Recognition of a strand edge in a fungal Y3-like domain

How can a small protein recognize an exposed β-strand? Backbone hydrogen-bonding groups look much alike from one strand to another, so specificity must come from side chains that fit the neighbouring nonpolar patches and charges. That problem was posed here by the glycan binding protein Y3-like domain-containing protein of Exidia glandulosa HHB12029.

Target sequence: MRVLLISCVITLGLFVRGTRAGCFGGNGQVLDCSAHIDPFCTTQTTAFAAGDTLHACYGQEGHRCDLMTQNLGTANTSKFNDCVTAMNLMQIQCNGMGGTFQVGNFLYTYDPNSPTCALLD

Starting minibinder, 68 residues: QKYPDEVLVRKEGDRLIVIVIYRPDGEELTMAFTIKATKTGFKSMIKKLPPGLKLTKEQVEEILKVIQ

The predicted pose of the binder on its target:
């Protein structure tokens, strides 16, 4: 059964085109950031040049949600469904601790964190 | 909210870091863009702002000056 699942990813194209989620260690804030996934992923319909990054910090309940998209490849758009799928996978697979997940050349980050948002210099 | 509370811009080499801060429902939302420091990169960034949020003429002019 496990061999079939690996083969299905390669052979049938039925699955997310990315790699597995890379979960952060147990130092993260257990906070449900899922309400921000759709709004965040909606902002990404125009091109990211190579290396372009979008980071959104959402203040929530005295804590924060850090969501991020980075283009690791040539100029392209971040697809809404890829972004949403990646974020939901990290939320589910990483037990609320957050992580990163790459789909094609886009790296997505879902990171429940503390304290609330602060200015970055 | 139509305009941000604050916009910060810094150039790092051929890259621009733009930080946009606002409070759509009283909770802070900070967006940080790292983009190529070109007019095309900046125009693409503006289209990634949340619906209804836009930059003032003064903020746009400041960012364009930093690009050049």

The binder's third strand paired with the target strand around Thr53 to Cys57, while its first helix met the target loop around Thr46. All structures and binding effects were computed, and none was measured. Each mutant was made from, and compared with, the best design so far, called the incumbent. Mutated residues always belong to the binder.

1. The mutation p.Phe33Leu replaced a third-strand ring that rested against target Leu54. In the prediction, the change seemed to hurt binding greatly. Leu33 still reached that leucine, but binder Met31 no longer did. A smaller, branched side chain probably filled this nonpolar patch less well than the broad ring.

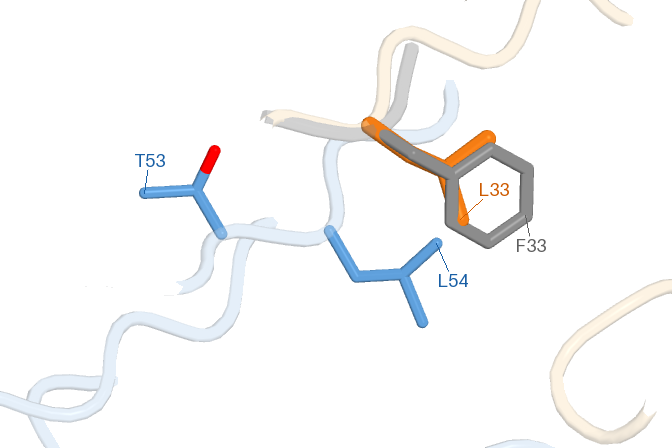
The p.Phe33Leu site beside target Thr53 and Leu54, with the old side chain gray, the new one orange and target residues blue. Dashes in these pictures mark polar contacts in a single prediction; the text follows the consensus of the predictions, so the two can differ.

2. The pair p.Thr30Arg and p.Met31Ala altered adjacent third-strand residues: Thr30 paired with the backbone of target Cys57, and Met31 touched target Leu54. Computed against the incumbent, the outcome was strongly negative for binding. No reliable complex emerged. Added bulk at one position or lost nonpolar surface at the other could have been responsible.

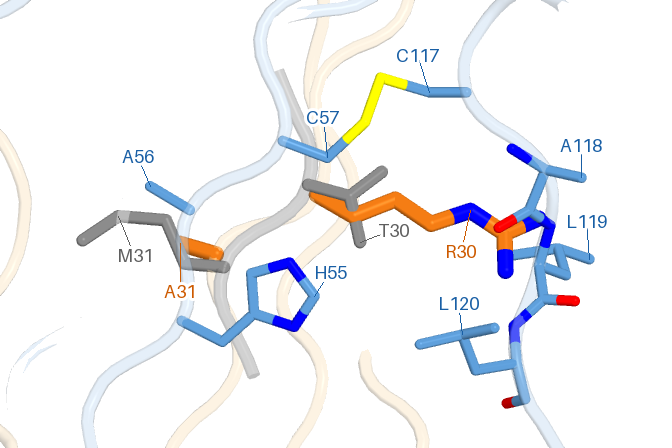
The p.Thr30Arg and p.Met31Ala mutant laid onto the earlier pose, near target His55 to Cys57 and Cys117 to Leu120.

3. With p.Phe33His, a polar ring replaced the phenyl group lying against target Leu54. The prediction made this a likely setback. Histidine kept the contact, and the penalty was milder than with leucine, suggesting that both a flat shape and nonpolar character mattered.

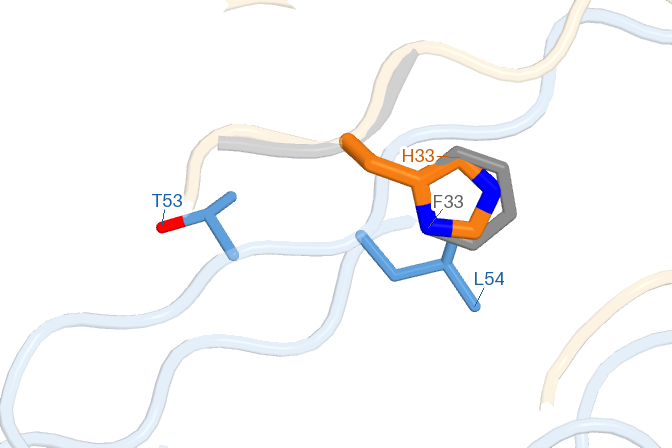
The p.Phe33His site with target Thr53 and Leu54.

4. The mutation p.Arg15Glu reversed a second-strand charge. Arg15 had formed a salt bridge with target Asp52, hydrogen-bonded to the Ala50 backbone and touched Gly51. The mutant was classified as strongly affinity-reducing in the model. Glu15 found no lasting partner, the binder moved, and binder Met31, Lys36 and Lys48 each lost an interaction. Replacing attraction to target Asp52 with repulsion was the likely cause.

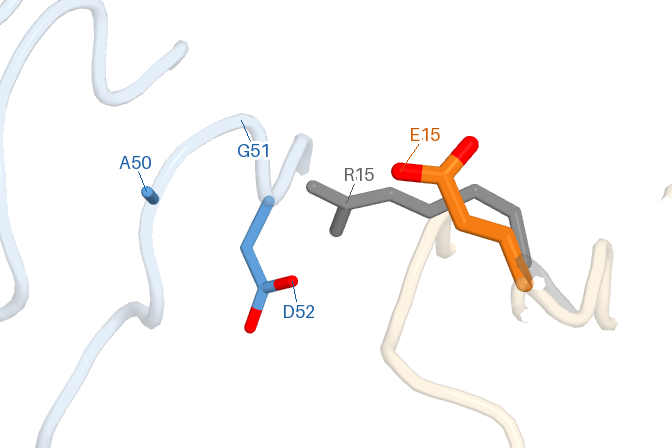
The p.Arg15Glu site with target Ala50, Gly51 and Asp52.

5. In p.Met31Leu, a branched side chain replaced the flexible methionine touching target Leu54. This raised the binder's predicted affinity, and the mutant became the incumbent. Leu31 settled against target Ala56 instead. Its compact shape may have suited the space over that small residue, with less flexibility to surrender on binding.

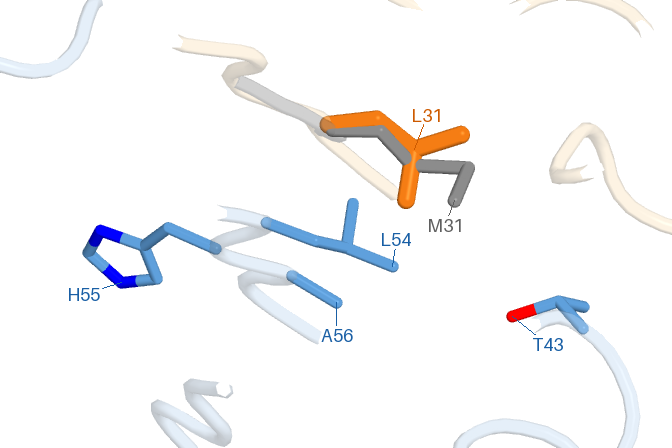
The p.Met31Leu site with target Thr43, Leu54, His55 and Ala56.

6. The mutations p.Phe33Gln and p.Ser44Ile removed the ring against target Leu54 and a first-helix serine hydrogen-bonded to target Thr46 and Ala47. Together they seemed to hurt predicted binding severely. The binder could not be placed with confidence. Either mismatch might have sufficed: an amide facing a nonpolar patch, or a hydrocarbon replacing a bonded hydroxyl.

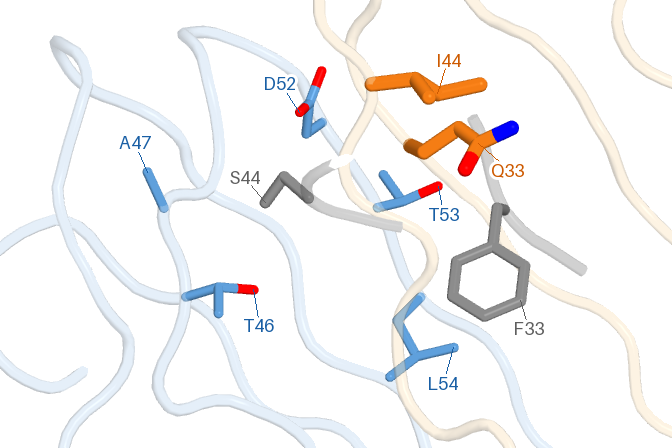
The p.Phe33Gln and p.Ser44Ile mutant laid onto the earlier pose, near target Thr46, Ala47 and Leu54.

7. Both p.Arg15Lys and p.Lys48Arg conserved charge. Arg15 engaged target Ala50 and Asp52; helical Lys48 touched target Thr43 and Phe48 and hydrogen-bonded to Thr46 and Ala47. The computed outcome was sharply negative for binding. Lys15 kept both partners, while Arg48 gained a salt bridge to target Asp52 but lost the bonds to Thr46. Geometry apparently mattered beyond charge, although neither mutation was isolated.

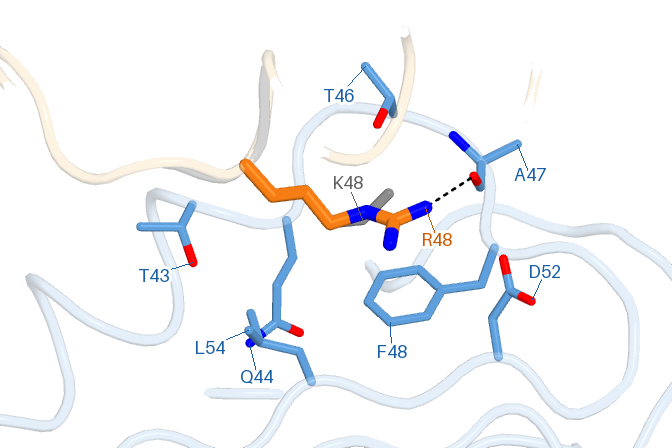
The p.Lys48Arg site with target Thr43, Thr46, Ala47, Phe48 and Asp52.

8. Two leucines were exchanged in p.Leu29Met and p.Leu49Ala. Third-strand Leu29 lay against target Tyr58, whereas Leu49, in a loop, only grazed target Thr43. The pair was predicted to be a major setback. No dependable binding arrangement was found, leaving the cause unclear; shortening Leu49 may have loosened the binder's own fold.

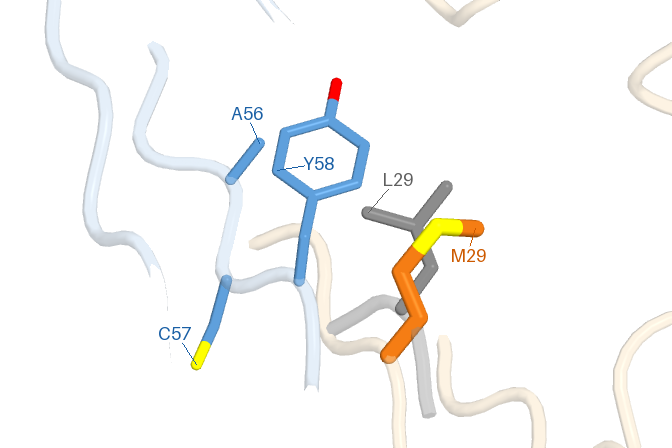
The p.Leu29Met site with target Ala56, Cys57 and Tyr58.

9. The mutations p.Leu8Lys and p.Thr34Asn came together. First-strand Leu8 merely brushed target Leu119, and third-strand Thr34 bonded to target Thr53 through backbone and side chain. The computed classification was affinity-enhancing, and both were carried forward. Lys8 formed a salt bridge with target Asp121, while Asn34 retained only the backbone pairing. The new ion pair offered one explanation, but the credit could not be divided.

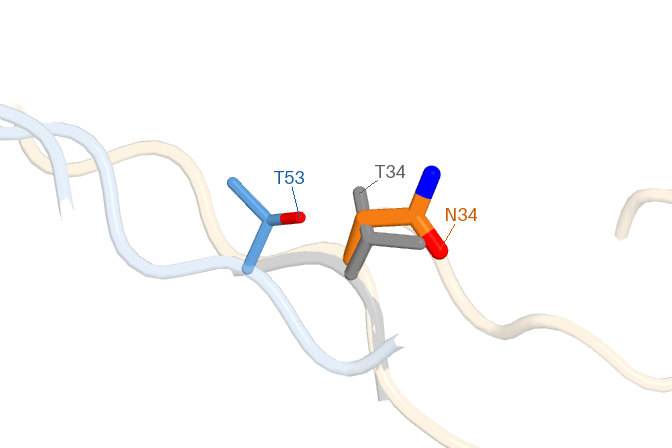
The p.Thr34Asn site with target Thr53.

10. The mutation p.Lys8Phe removed that salt bridge to target Asp121. It left predicted affinity essentially unchanged, and the incumbent stayed. Phe8 and binder Ile19 both met target Leu119. Either nonpolar contact compensated, or the exposed ion pair had contributed little.

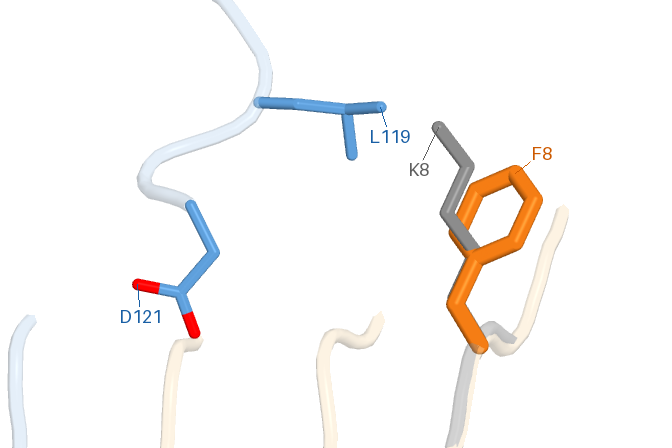
The p.Lys8Phe site with target Leu119 and Asp121.

11. The pair p.Phe33Pro and p.Asn34Arg replaced the residues touching target Leu54 and pairing with target Thr53. The change seemed to hurt modelled binding badly. The binder was displaced: Pro33 only skimmed target His55, Arg34 held no partner, and binder Arg15, Ser44 and Lys48 lost interactions. Proline, lacking an amide hydrogen and restricting the backbone, plausibly distorted the strand.

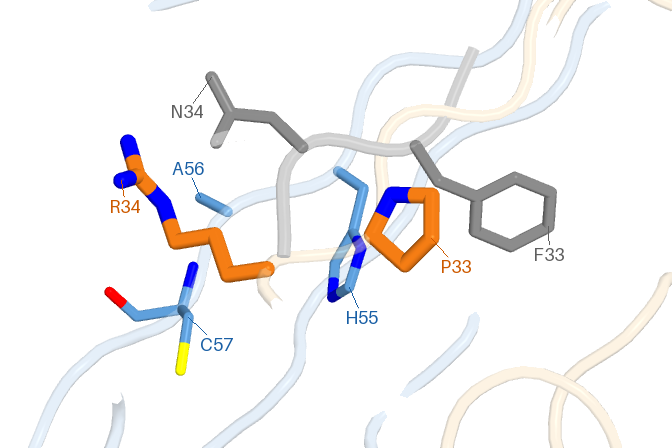
The p.Phe33Pro and p.Asn34Arg sites near target His55 to Cys57, with the old binder laid onto the new pose.

12. In p.Lys8Asn and p.Glu28Leu, the mutations affected the partner of target Asp121 and a loop glutamate that paired with target Gly59 and touched Cys117. Computed against the incumbent, the outcome was flat for binding, and neither was kept. Asn8 grazed target Leu120; Leu28 preserved the glutamate's contacts and added target Leu119. The backbone bond, available to either side chain, may have been what mattered at position 28.

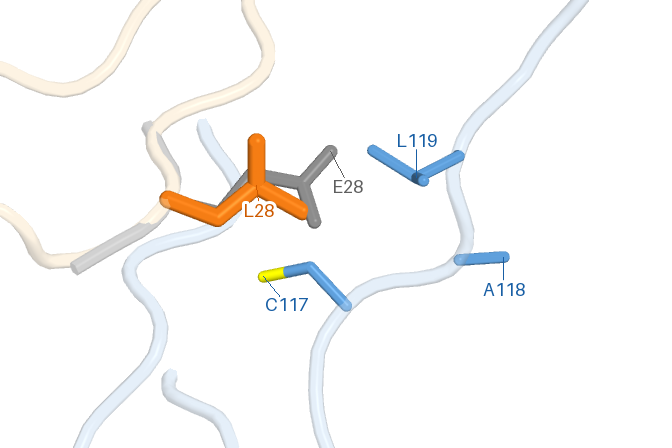
The p.Glu28Leu site with target Cys117, Ala118 and Leu119.

13. The mutations p.Lys8Phe and p.Leu31Ile altered the residues engaging target Asp121 and Ala56, respectively. The prediction suggested a wash, so the incumbent remained. Phe8 had no persistent contact this time, and Ile31 lay loosely along target Leu54 to Ala56. Since Phe8 alone had been neutral, position 31 apparently tolerated either branched isomer.

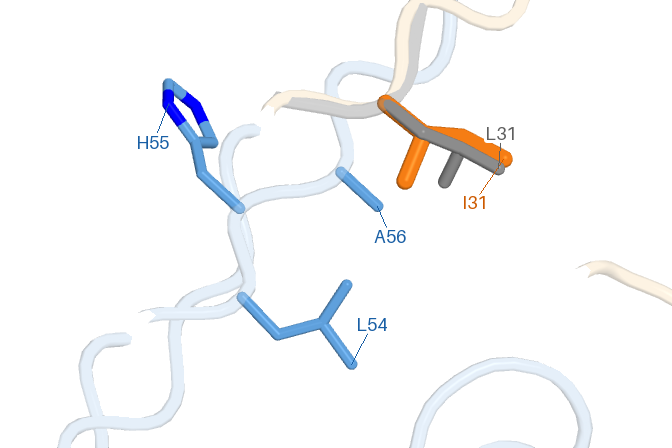
The p.Leu31Ile site with target Leu54, His55 and Ala56.

14. Next, p.Phe33Pro accompanied p.Lys36Glu. Phe33 covered target Leu54, and the backbone of third-strand Lys36 hydrogen-bonded to target Asp52. The mutant's predicted classification was strongly affinity-reducing. No credible docking resulted. Proline may again have disturbed the strand, and a new carboxylate near target Asp52 could have added repulsion.

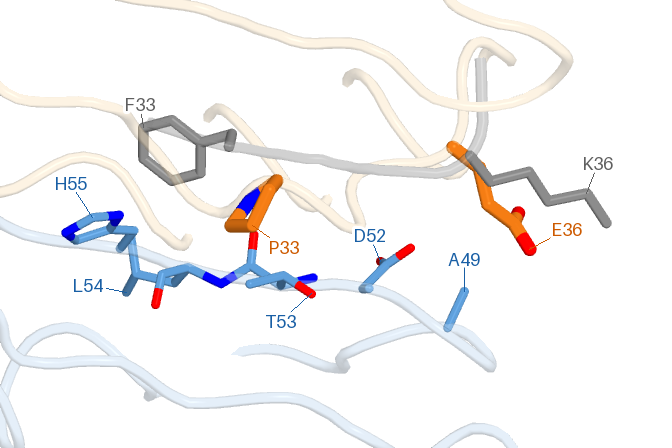
The p.Phe33Pro and p.Lys36Glu mutant laid onto the earlier pose, near target Ala49, Asp52 and Leu54.

15. The pair p.Leu29Asn and p.Ala32Ile changed the leucine against target Tyr58 and a third-strand alanine that only paired with the backbone of target His55. This raised predicted affinity and gave a new incumbent. Both old interactions survived. Asn29 added a hydrogen bond to the target Gly59 backbone, Ile32 reached target His55 and Leu120, and binder Glu27 and Ile21 gained target Gln60 and Asp121, respectively. The extra bond and the strand-favoring, nonpolar isoleucine could each have helped.

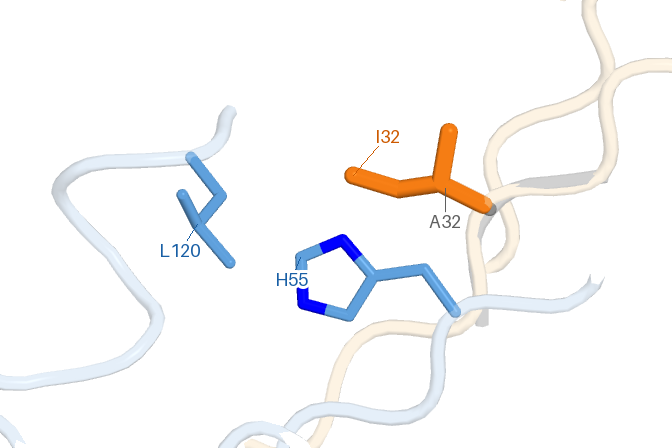
The p.Ala32Ile site with target His55 and Leu120.

16. The mutations p.Phe33Leu and p.Lys48Tyr replaced the ring on target Leu54 and the lysine that touched target Thr43 and Phe48 and bonded to Thr46 and Ala47. They seemed to hurt predicted binding. Leu33, Tyr48 and Leu31 all met target Leu54, and Tyr48 still touched target Phe48, but the lysine's hydrogen bonds vanished, as did Glu27's hold on target Gln60 and Glu61. The added nonpolar contacts apparently did not repay these losses.

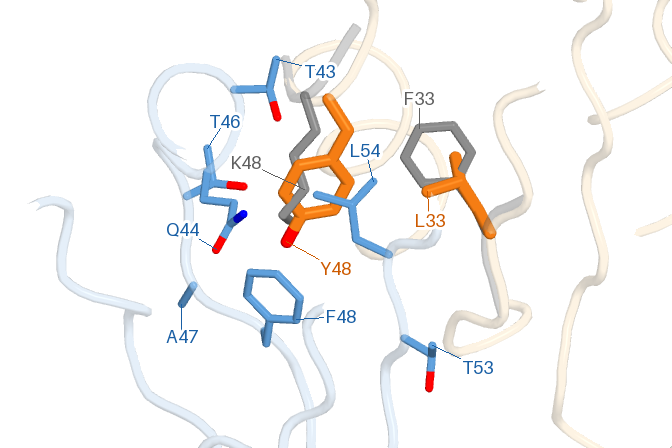
The p.Phe33Leu and p.Lys48Tyr sites with target Thr43, Thr46, Ala47, Phe48 and Leu54.

17. With p.Glu27Tyr came p.Phe33Ile. The loop residue Glu27 touched target Gly59 and Gln60 and bonded to the Gln60 and Glu61 backbone; Phe33 rested on target Leu54. The computed outcome was negative for binding. Tyr27 lay along the same residues without those bonds. Ile33 still touched target Leu54, now joined by Leu31 and Lys48, but binder Thr30 lost its bond to target Asp121. Both the missing ring and the lost bonds were plausible causes.

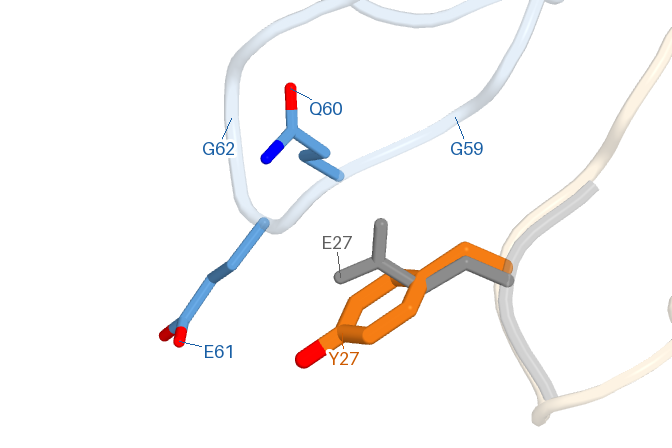
The p.Glu27Tyr site with target Gly59 to Gly62.

18. The pair p.Val9Tyr and p.Lys47Asp changed a first-strand valine with no regular target partner and a helical lysine touching target Thr46. It was likely a wash for predicted binding and was not adopted. Tyr9 remained unengaged, and Asp47 kept the threonine contact, which apparently required no particular charge.

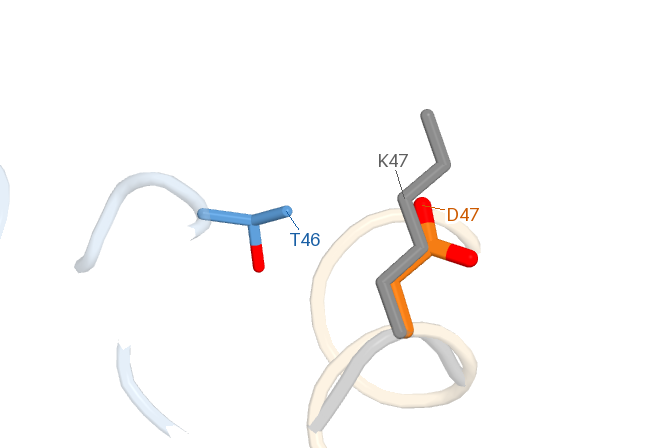
The p.Lys47Asp site with target Thr46.

The best design was mutant 15, carrying p.Leu8Lys, p.Leu29Asn, p.Met31Leu, p.Ala32Ile and p.Thr34Asn. It was predicted to bind far better than the starting design, with a confidently modelled interface.

Final sequence: QKYPDEVKVRKEGDRLIVIVIYRPDGEENTLIFNIKATKTGFKSMIKKLPPGLKLTKEQVEEILKVIQ

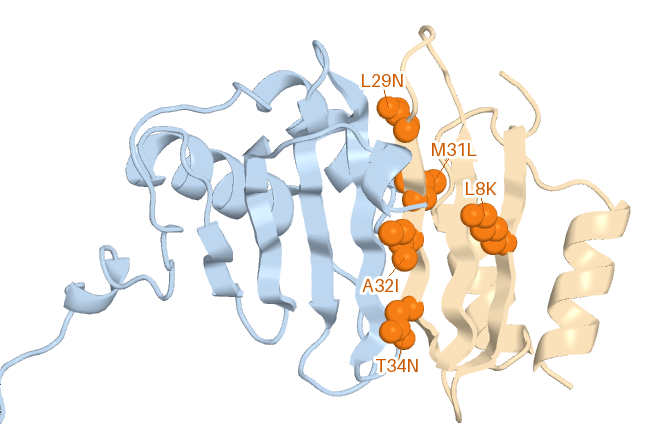
The whole final complex, with the target pale blue, the binder pale orange and side chains differing from the start as orange spheres.

The predictions favored an unbroken strand, pairing binder positions 28, 30, 32 and 34 with target Gly59, Cys57, His55 and Thr53. Along it, they favored phenylalanine at 33 over target Leu54 and a branched aliphatic residue at 31 near target Ala56. Ile32, reaching target His55 and Leu120, and Asn29, bonding to Gly59, were favored as a pair. Around this core, the preferred design kept Arg15 at target Asp52, Ser44 and Lys48 bonded to the Thr46 loop, and Glu27 bonded to the Gln60 and Glu61 backbone. Positions 8, 9, 28 and 47 appeared permissive. The predictions argued against any tested replacement of Phe33, acidic side chains near target Asp52, proline in the pairing strand, and assuming that arginine and lysine were interchangeable.